Biochemist: Which surface of the target does this antibody Fv cover?

Structural biologist: A helical face and the neighbouring strands of PqqD, a peptide chaperone of pyrroloquinoline quinone biosynthesis, here from Polyangiaceae. Every structure and outcome we discuss is computed, not measured.

Biochemist: Here are the sequences, numbered sequentially along each chain.

Target: MIDGASVLRLGARVRLRHDPARGAFVLLAPERVLLLDSIAATILQSCDGQTSVDTMTNKLAETFAGERERIRADVMTLLQDLADKGLVVT

Starting design: VH: EVKLEESGAELVRPGASVTLSCAASGYTFAFYSMHWVKQPPVGGLEWIGTLAPSEGYTAYNQNFKGRATLTADKSSSTAYMELRSLTSEDSAVYYCTRGTYSLFLDGSSSPLPYWGQGTSVTVSS VL: DIQMTQSPSSLSASLGGKVTITCQSSQDVYGNVGWYQHKPGKGPRLLIHYASKLQPDIPSRFSGSGSGRDYSFSISNLEPEDTATYYCLQYDVYPLTFGAGTKLELK

The predicted pose of the binder on its target:
Amino acid sequence: MIDGASVLRLGARVRLRHDPARGAFVLLAPERVLLLDSIAATILQSCDGQTSVDTMTNKLAETFAGERERIRADVMTLLQDLADKGLVVT
Amino acid sequence: EVKLEESGAELVRPGASVTLSCAASGYTFAFYSMHWVKQPPVGGLEWIGTLAPSEGYTAYNQNFKGRATLTADKSSSTAYMELRSLTSEDSAVYYCTRGTYSLFLDGSSSPLPYWGQGTSVTVSS
Amino acid sequence: DIQMTQSPSSLSASLGGKVTITCQSSQDVYGNVGWYQHKPGKGPRLLIHYASKLQPDIPSRFSGSGSGRDYSFSISNLEPEDTATYYCLQYDVYPLTFGAGTKLELK
Repeated sequence: MIDGASVLRLGARVRLRHDPARGAFVLLAPERVLLLDSIAATILQSCDGQTSVDTMTNKLAETFAGERERIRADVMTLLQDLADKGLVVT
Repeated sequence: EVKLEESGAELVRPGASVTLSCAASGYTFAFYSMHWVKQPPVGGLEWIGTLAPSEGYTAYNQNFKGRATLTADKSSSTAYMELRSLTSEDSAVYYCTRGTYSLFLDGSSSPLPYWGQGTSVTVSS
Repeated sequence: DIQMTQSPSSLSASLGGKVTITCQSSQDVYGNVGWYQHKPGKGPRLLIHYASKLQPDIPSRFSGSGSGRDYSFSISNLEPEDTATYYCLQYDVYPLTFGAGTKLELK
């Protein structure tokens, strides 16, 4: 289970790459390319093996001026879903 | 807890428009797409479209393009669907449903885990 | 648009038994298939996502499998509350498309 202290990285066969032609980030996974919105890209760029969920939450809370604890809960929900799919790992 | 509270039942005349609302709570509204789904009295479920509130991105089922407009008010965490030029074929229950966070630009990788209770629309002659 | 061909359209089964429902997509959907239970007067309930992953609080007697174009959903140890209509959904590409549904009745 992911918590605020959790530190994540991309799955072994998953890469994050900026696509200049599309002007957006893409997540490269086995047999597919996933086009990301800016919020998803921000979260996945922070999955670097060194940044905790709490640190990601602080960054997003500054950007979106939202309630910190609600943003934290939503970030954990997203990351848990991606972890369940093998796209990120602890 | 995630809650999607839809507006009340509508009785409308053919040719009119209706706007349905879906008030969201329990999550960060801007992070998630909101989808709308039609259930006619007979038959199955038909996806109408999606709106990603943070980017303003929308996509529509071709069957509703030009007649449906999806909008949102981020300050009230409320999604709206306007459906215009109503006919008896539009009589249905309409659901709002929240996706999971990600991939709105090139299609969905998002199941629809949270649903409103549905709004009944009846188009009378 | 991706067509989801769901079968059977209806079935009847005994308490404690097992049923299997299938969906075939018109193209590969890479496991982006969900299974829903829908009862009158309520919104659909997501049971399975990503072809085989149980949602939280869904009993393990519900299961899903499949890949490519062929997906299956099963309910074992049938209980009276399983009487419902069940739908598959592909969520790989827009427009999202549902199967036609399977009405399950217990006898």

What does heavy-chain Glu55Ser + Leu105Asp with light-chain Tyr30Arg do?

Structural biologist: It underperforms the starting design in silico. Originally, heavy-chain Glu55 hydrogen-bonds to target Ser38, and heavy-chain Leu105 lies against target Leu35, Leu36 and Asp37. Aspartate probably suits that partly greasy, partly acidic spot poorly, but this variant cannot be placed reliably.

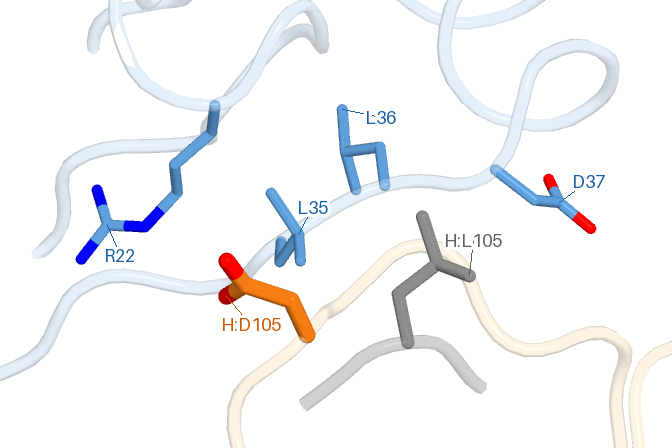
Heavy-chain Leu105Asp overlaid on the earlier pose near target Leu35, Leu36 and Asp37, with the old side chain gray, the new orange and target residues blue. Throughout, dashed lines are the polar contacts of just the one model drawn; only those that persist from model to model count as bonds in the text.

Biochemist: What about heavy-chain Ala30Ile?

Structural biologist: It is predicted to be neutral. Alanine grazes target Ile39, while the longer isoleucine reaches target Phe64 without evident benefit.

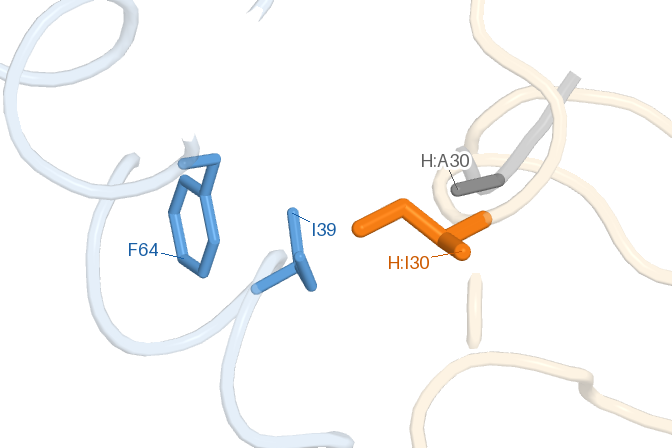
Heavy-chain Ala30Ile with target Ile39 and Phe64.

Biochemist: And light-chain Asp92Asn?

Structural biologist: The ranking is essentially unchanged. A salt bridge to target Arg32 becomes a hydrogen bond, so a polar partner seems sufficient here.

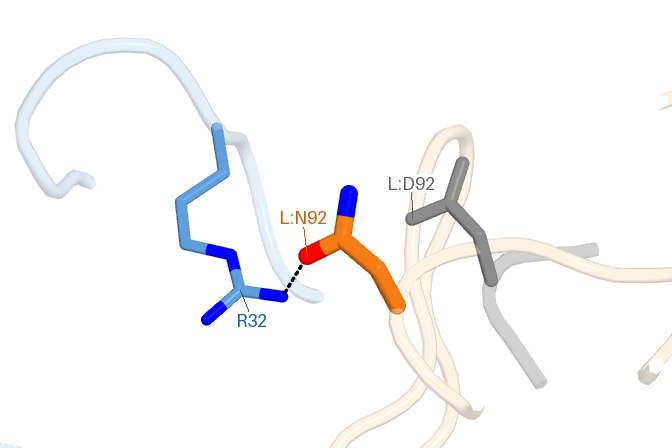
Light-chain Asp92Asn with target Arg32.

Biochemist: How does heavy-chain Glu55His + Tyr101Thr + Asp106Leu fare?

Structural biologist: It ranks lower. Histidine stays against target Asp37 but loses the hydrogen bonds to Ser38, and threonine gives up tyrosine's packing against target Ile39 and Leu78. Position 106 remains peripheral. Either loss could matter.

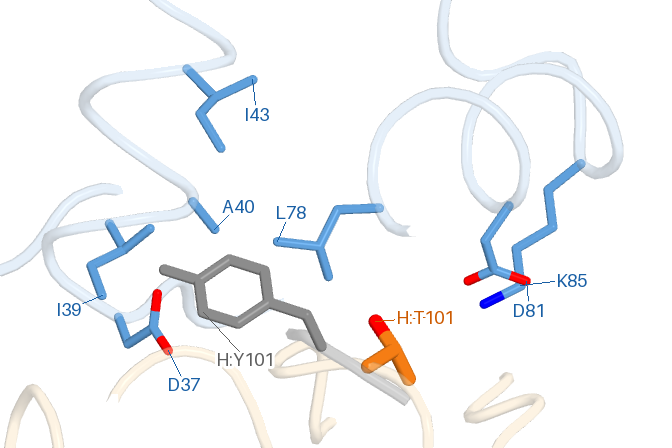
Heavy-chain Tyr101Thr with target residues including Ile39, Leu78 and Asp81.

Biochemist: And heavy-chain Thr100Arg with light-chain Tyr30Leu + Asn32Asp?

Structural biologist: This outperforms the start in silico and becomes the best design so far. Three loosely engaged or idle positions find partners. Heavy-chain Arg100 forms a salt bridge with target Asp81, and light-chain Asp32 pairs with target Arg32 and Lys85. Light-chain Leu30 settles against target Glu31 and Arg32, its backbone hydrogen-bonding to the latter. Matching charges plausibly helps, though the mutations' contributions cannot be separated.

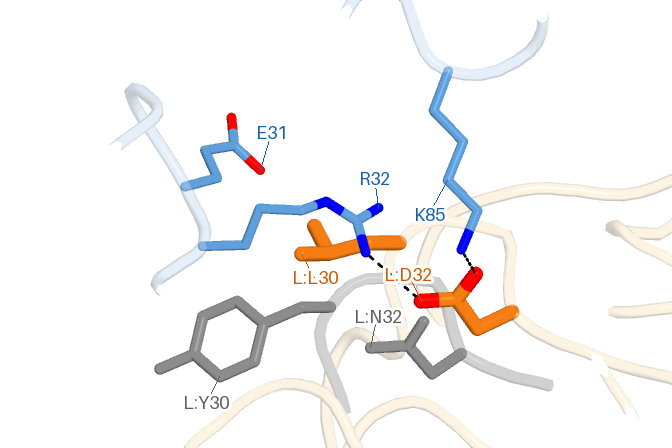
Light-chain Tyr30Leu + Asn32Asp with target Glu31, Arg32 and Lys85.

Biochemist: On that design, what does light-chain Leu30Phe do?

Structural biologist: It is predicted to be deleterious. Phenylalanine only brushes target Glu31 and Arg32, and the backbone hydrogen bond disappears. A ring may fit poorly here.

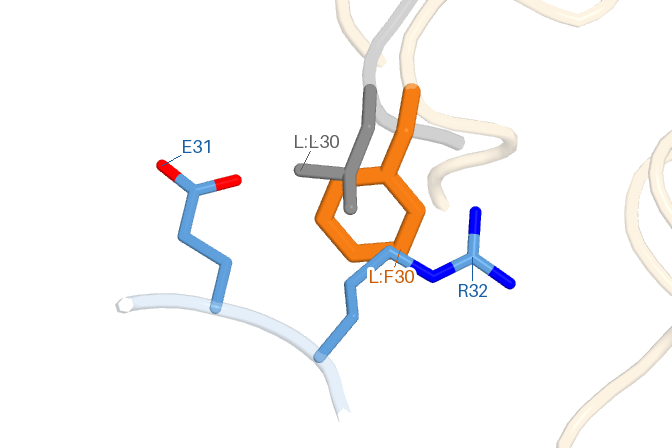
Light-chain Leu30Phe with target Glu31 and Arg32.

Biochemist: And light-chain Leu30Ile?

Structural biologist: It also ranks lower, losing the same packing and hydrogen bond. Since isoleucine is leucine's isomer, shape appears to matter more than greasiness.

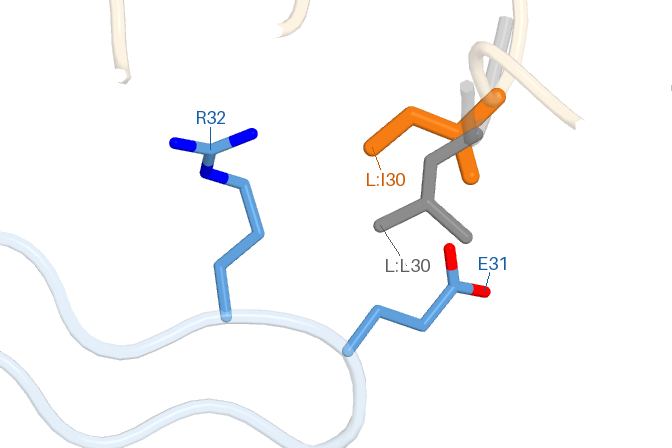
Light-chain Leu30Ile with target Glu31 and Arg32.

Biochemist: What about heavy-chain Tyr101Ser?

Structural biologist: It ranks higher and is carried forward. In this CDR-H3 background, tyrosine no longer keeps a stable contact, whereas serine fits against target Thr77 and Leu78 and hydrogen-bonds to Asp81. Heavy-chain Phe104 also gains target Leu34 and Leu82, and heavy-chain Leu105 pairs backbones with target Leu35. The small residue may let the loop seat more closely.

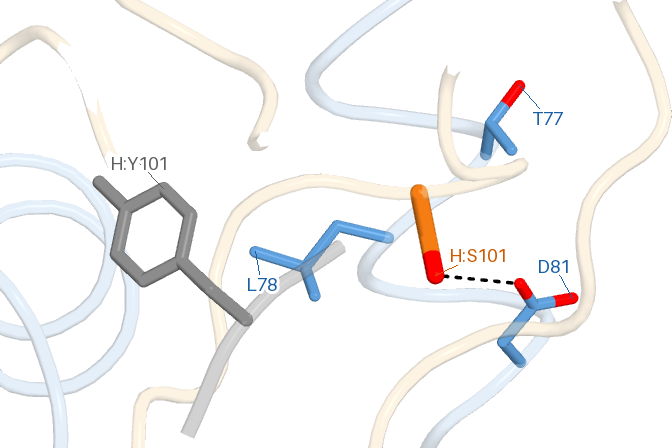
Heavy-chain Tyr101Ser with target Thr77, Leu78 and Asp81, the old binder overlaid on the new pose.

Biochemist: And heavy-chain Asp106Ile?

Structural biologist: It underperforms the best design so far in silico. Both residues touch target Leu35, so the local contacts explain little, though heavy-chain Phe104 loses target Leu82.

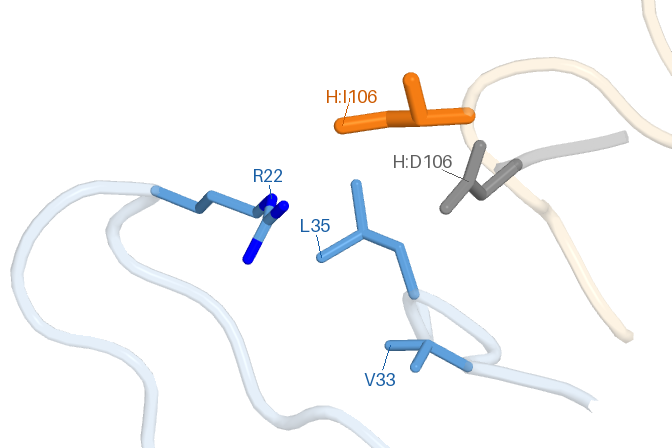
Heavy-chain Asp106Ile with target Arg22, Val33 and Leu35.

Biochemist: How about light-chain Tyr50Leu?

Structural biologist: The prediction is deleterious. Leucine still meets target Asp84 and Lys85, but heavy-chain Arg100 loses target Thr77 and light-chain Leu30 loses its backbone hydrogen bond. Tyrosine may help position both chains.

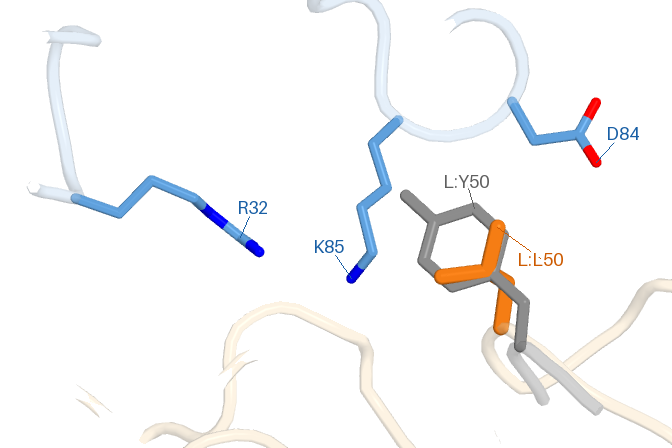
Light-chain Tyr50Leu with target Arg32, Asp84 and Lys85.

Biochemist: And heavy-chain Phe31Leu?

Structural biologist: That ranks lower. Leucine keeps target Ile39 and Asp74 but misses Phe64 and Ile71, suggesting that the larger ring fills this hydrophobic patch better.

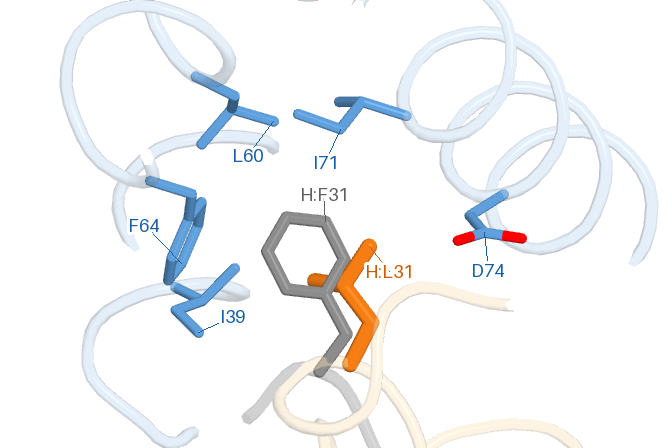
Heavy-chain Phe31Leu with target Ile39, Phe64, Ile71 and Asp74.

Biochemist: What does heavy-chain Leu105Ile do?

Structural biologist: It is predicted to be deleterious. The backbone bond to target Leu35 survives, but packing along Leu35, Leu36 and Asp37 goes, perhaps because isoleucine branches too near its backbone. A new salt bridge from heavy-chain Asp106 to target Arg22 does not make up for it.

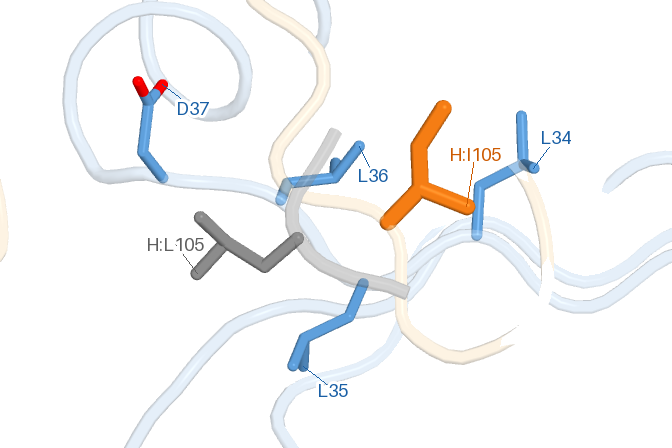
Heavy-chain Leu105Ile with target Leu34, Leu35, Leu36 and Asp37.

Biochemist: And heavy-chain Ser54Gln + Ser102Pro + Asp106Ile?

Structural biologist: It ranks about level and is not kept. Glutamine trades a hydrogen bond to target Asp37 for contact with Ile39. Proline adds target Asp74 to serine's Leu78 contact, and isoleucine gains a backbone bond to target Leu35. Since Asp106Ile alone ranks lower, its companions may be compensating.

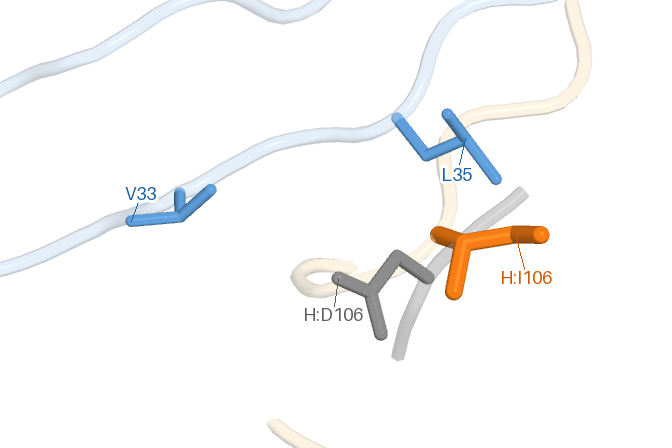
Heavy-chain Asp106Ile with target Val33 and Leu35.

Biochemist: What about heavy-chain Ser101Thr with light-chain Asp32Lys + Tyr50Phe?

Structural biologist: It ranks far lower. Threonine loses the hydrogen bond to target Asp81, and phenylalanine disengages from target Asp84 and Lys85. Lysine forfeits the salt bridges to target Arg32 and Lys85, which probably repel it, though no mutation is isolated here.

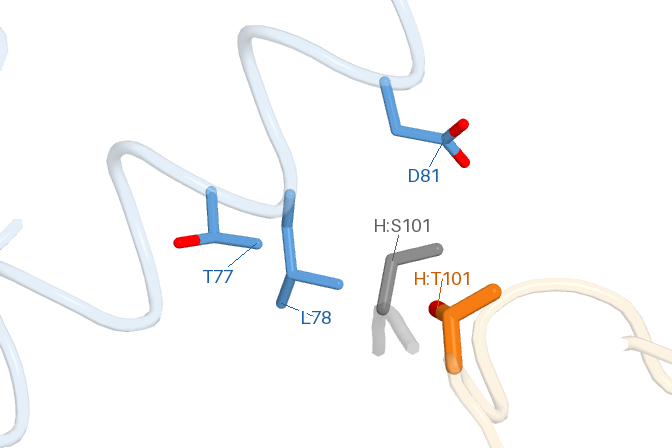
Heavy-chain Ser101Thr with target Thr77, Leu78 and Asp81.

Biochemist: And heavy-chain Phe31Leu + Leu103Asp with light-chain Tyr50Asp?

Structural biologist: It underperforms badly in silico. Heavy-chain Leu31 misses target Ile71, and heavy-chain Asp103 withdraws from target Asp37, where leucine rested. Light-chain Asp50 bridges to target Lys85 but sits near Asp81. Like charges probably add to the cost of losing the rings.

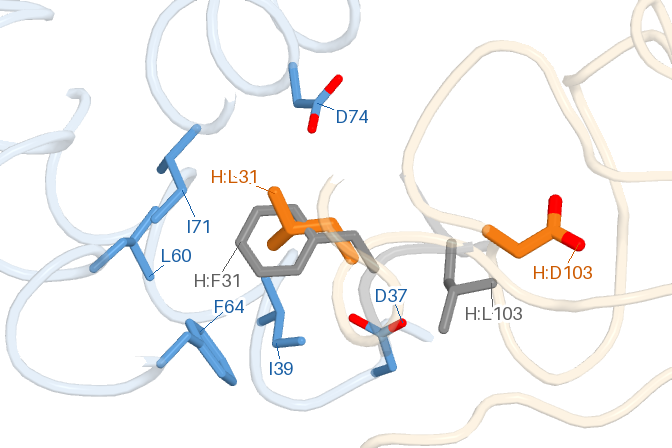
Heavy-chain Phe31Leu + Leu103Asp with target residues including Asp37, Ile39, Phe64 and Ile71.

Biochemist: How does heavy-chain Ala30Ile + Tyr32Leu + Ser102Pro fare?

Structural biologist: It is predicted to be beneficial and becomes the best design so far. Isoleucine reaches target Phe64, and proline touches target Ile39 as well as Leu78, while leucine surrenders tyrosine's hydrogen bond to target Asp74. Heavy-chain Asp106 also pairs with target Arg22. Better hydrophobic coverage may outweigh the lost bond, but Ala30Ile alone is neutral on the starting design, and credit remains unassigned.

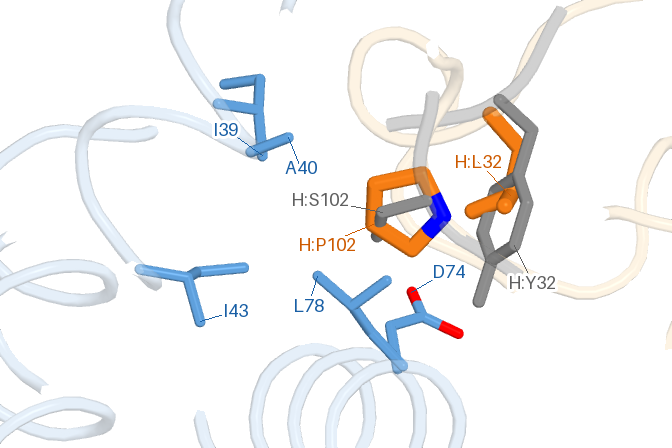
Heavy-chain Ser102Pro + Tyr32Leu with target residues including Ile39, Asp74 and Leu78.

Biochemist: And heavy-chain Arg100Tyr + Ser109Asp with light-chain Tyr50Lys?

Structural biologist: Its ranking drops sharply. Heavy-chain Tyr100 loses arginine's hold on target Thr77 and Asp81, light-chain Lys50 leaves target Asp84 and Lys85, and CDR-H3 loosens around target Leu78. Heavy-chain Asp109 replaces a backbone hydrogen bond to target Lys85 with a salt bridge, apparently too little compensation.

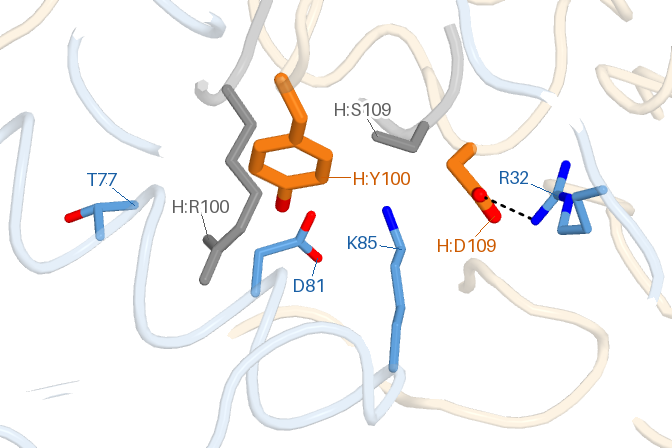
Heavy-chain Arg100Tyr + Ser109Asp with target Arg32, Thr77, Asp81 and Lys85.

Biochemist: Which design is best overall?

Structural biologist: The one carrying heavy-chain Ala30Ile + Tyr32Leu + Thr100Arg + Tyr101Ser + Ser102Pro and light-chain Tyr30Leu + Asn32Asp. It ranks far higher than the start, with a confidently predicted interface.

Final design: VH: EVKLEESGAELVRPGASVTLSCAASGYTFIFLSMHWVKQPPVGGLEWIGTLAPSEGYTAYNQNFKGRATLTADKSSSTAYMELRSLTSEDSAVYYCTRGRSPLFLDGSSSPLPYWGQGTSVTVSS VL: DIQMTQSPSSLSASLGGKVTITCQSSQDVLGDVGWYQHKPGKGPRLLIHYASKLQPDIPSRFSGSGSGRDYSFSISNLEPEDTATYYCLQYDVYPLTFGAGTKLELK

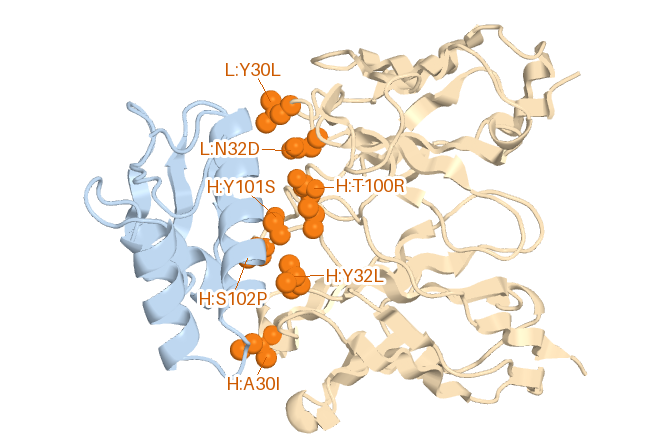
The final complex, with the target pale blue, the binder pale orange and side chains that differ from the start as orange spheres.

Biochemist: So what does this target want from a binder?

Structural biologist: The predictions favor well-shaped hydrophobic contacts flanked by matched charges. On the heavy chain, that means Phe31 against target Ile39, Phe64 and Ile71, Phe104 among the target's leucines, Leu105 along its strand and a small serine at 101. Heavy-chain Ile30, Pro102, Glu55 at target Ser38 and Arg100 at target Asp81 belong to the favored design, though their individual benefits are unproven.

On the light chain, they favor leucine at 30, tyrosine at 50 and, within a combination, aspartate at 32 facing target Arg32 and Lys85. Position 92 accepts aspartate or asparagine.

They disfavor isoleucine at light-chain 30 or heavy-chain 105, and leucine replacing the rings at heavy-chain 31 or light-chain 50. Less certainly, they argue against acids near target Asp37 or Asp81 at positions now holding leucine or tyrosine, and against lysine facing target Arg32 and Lys85.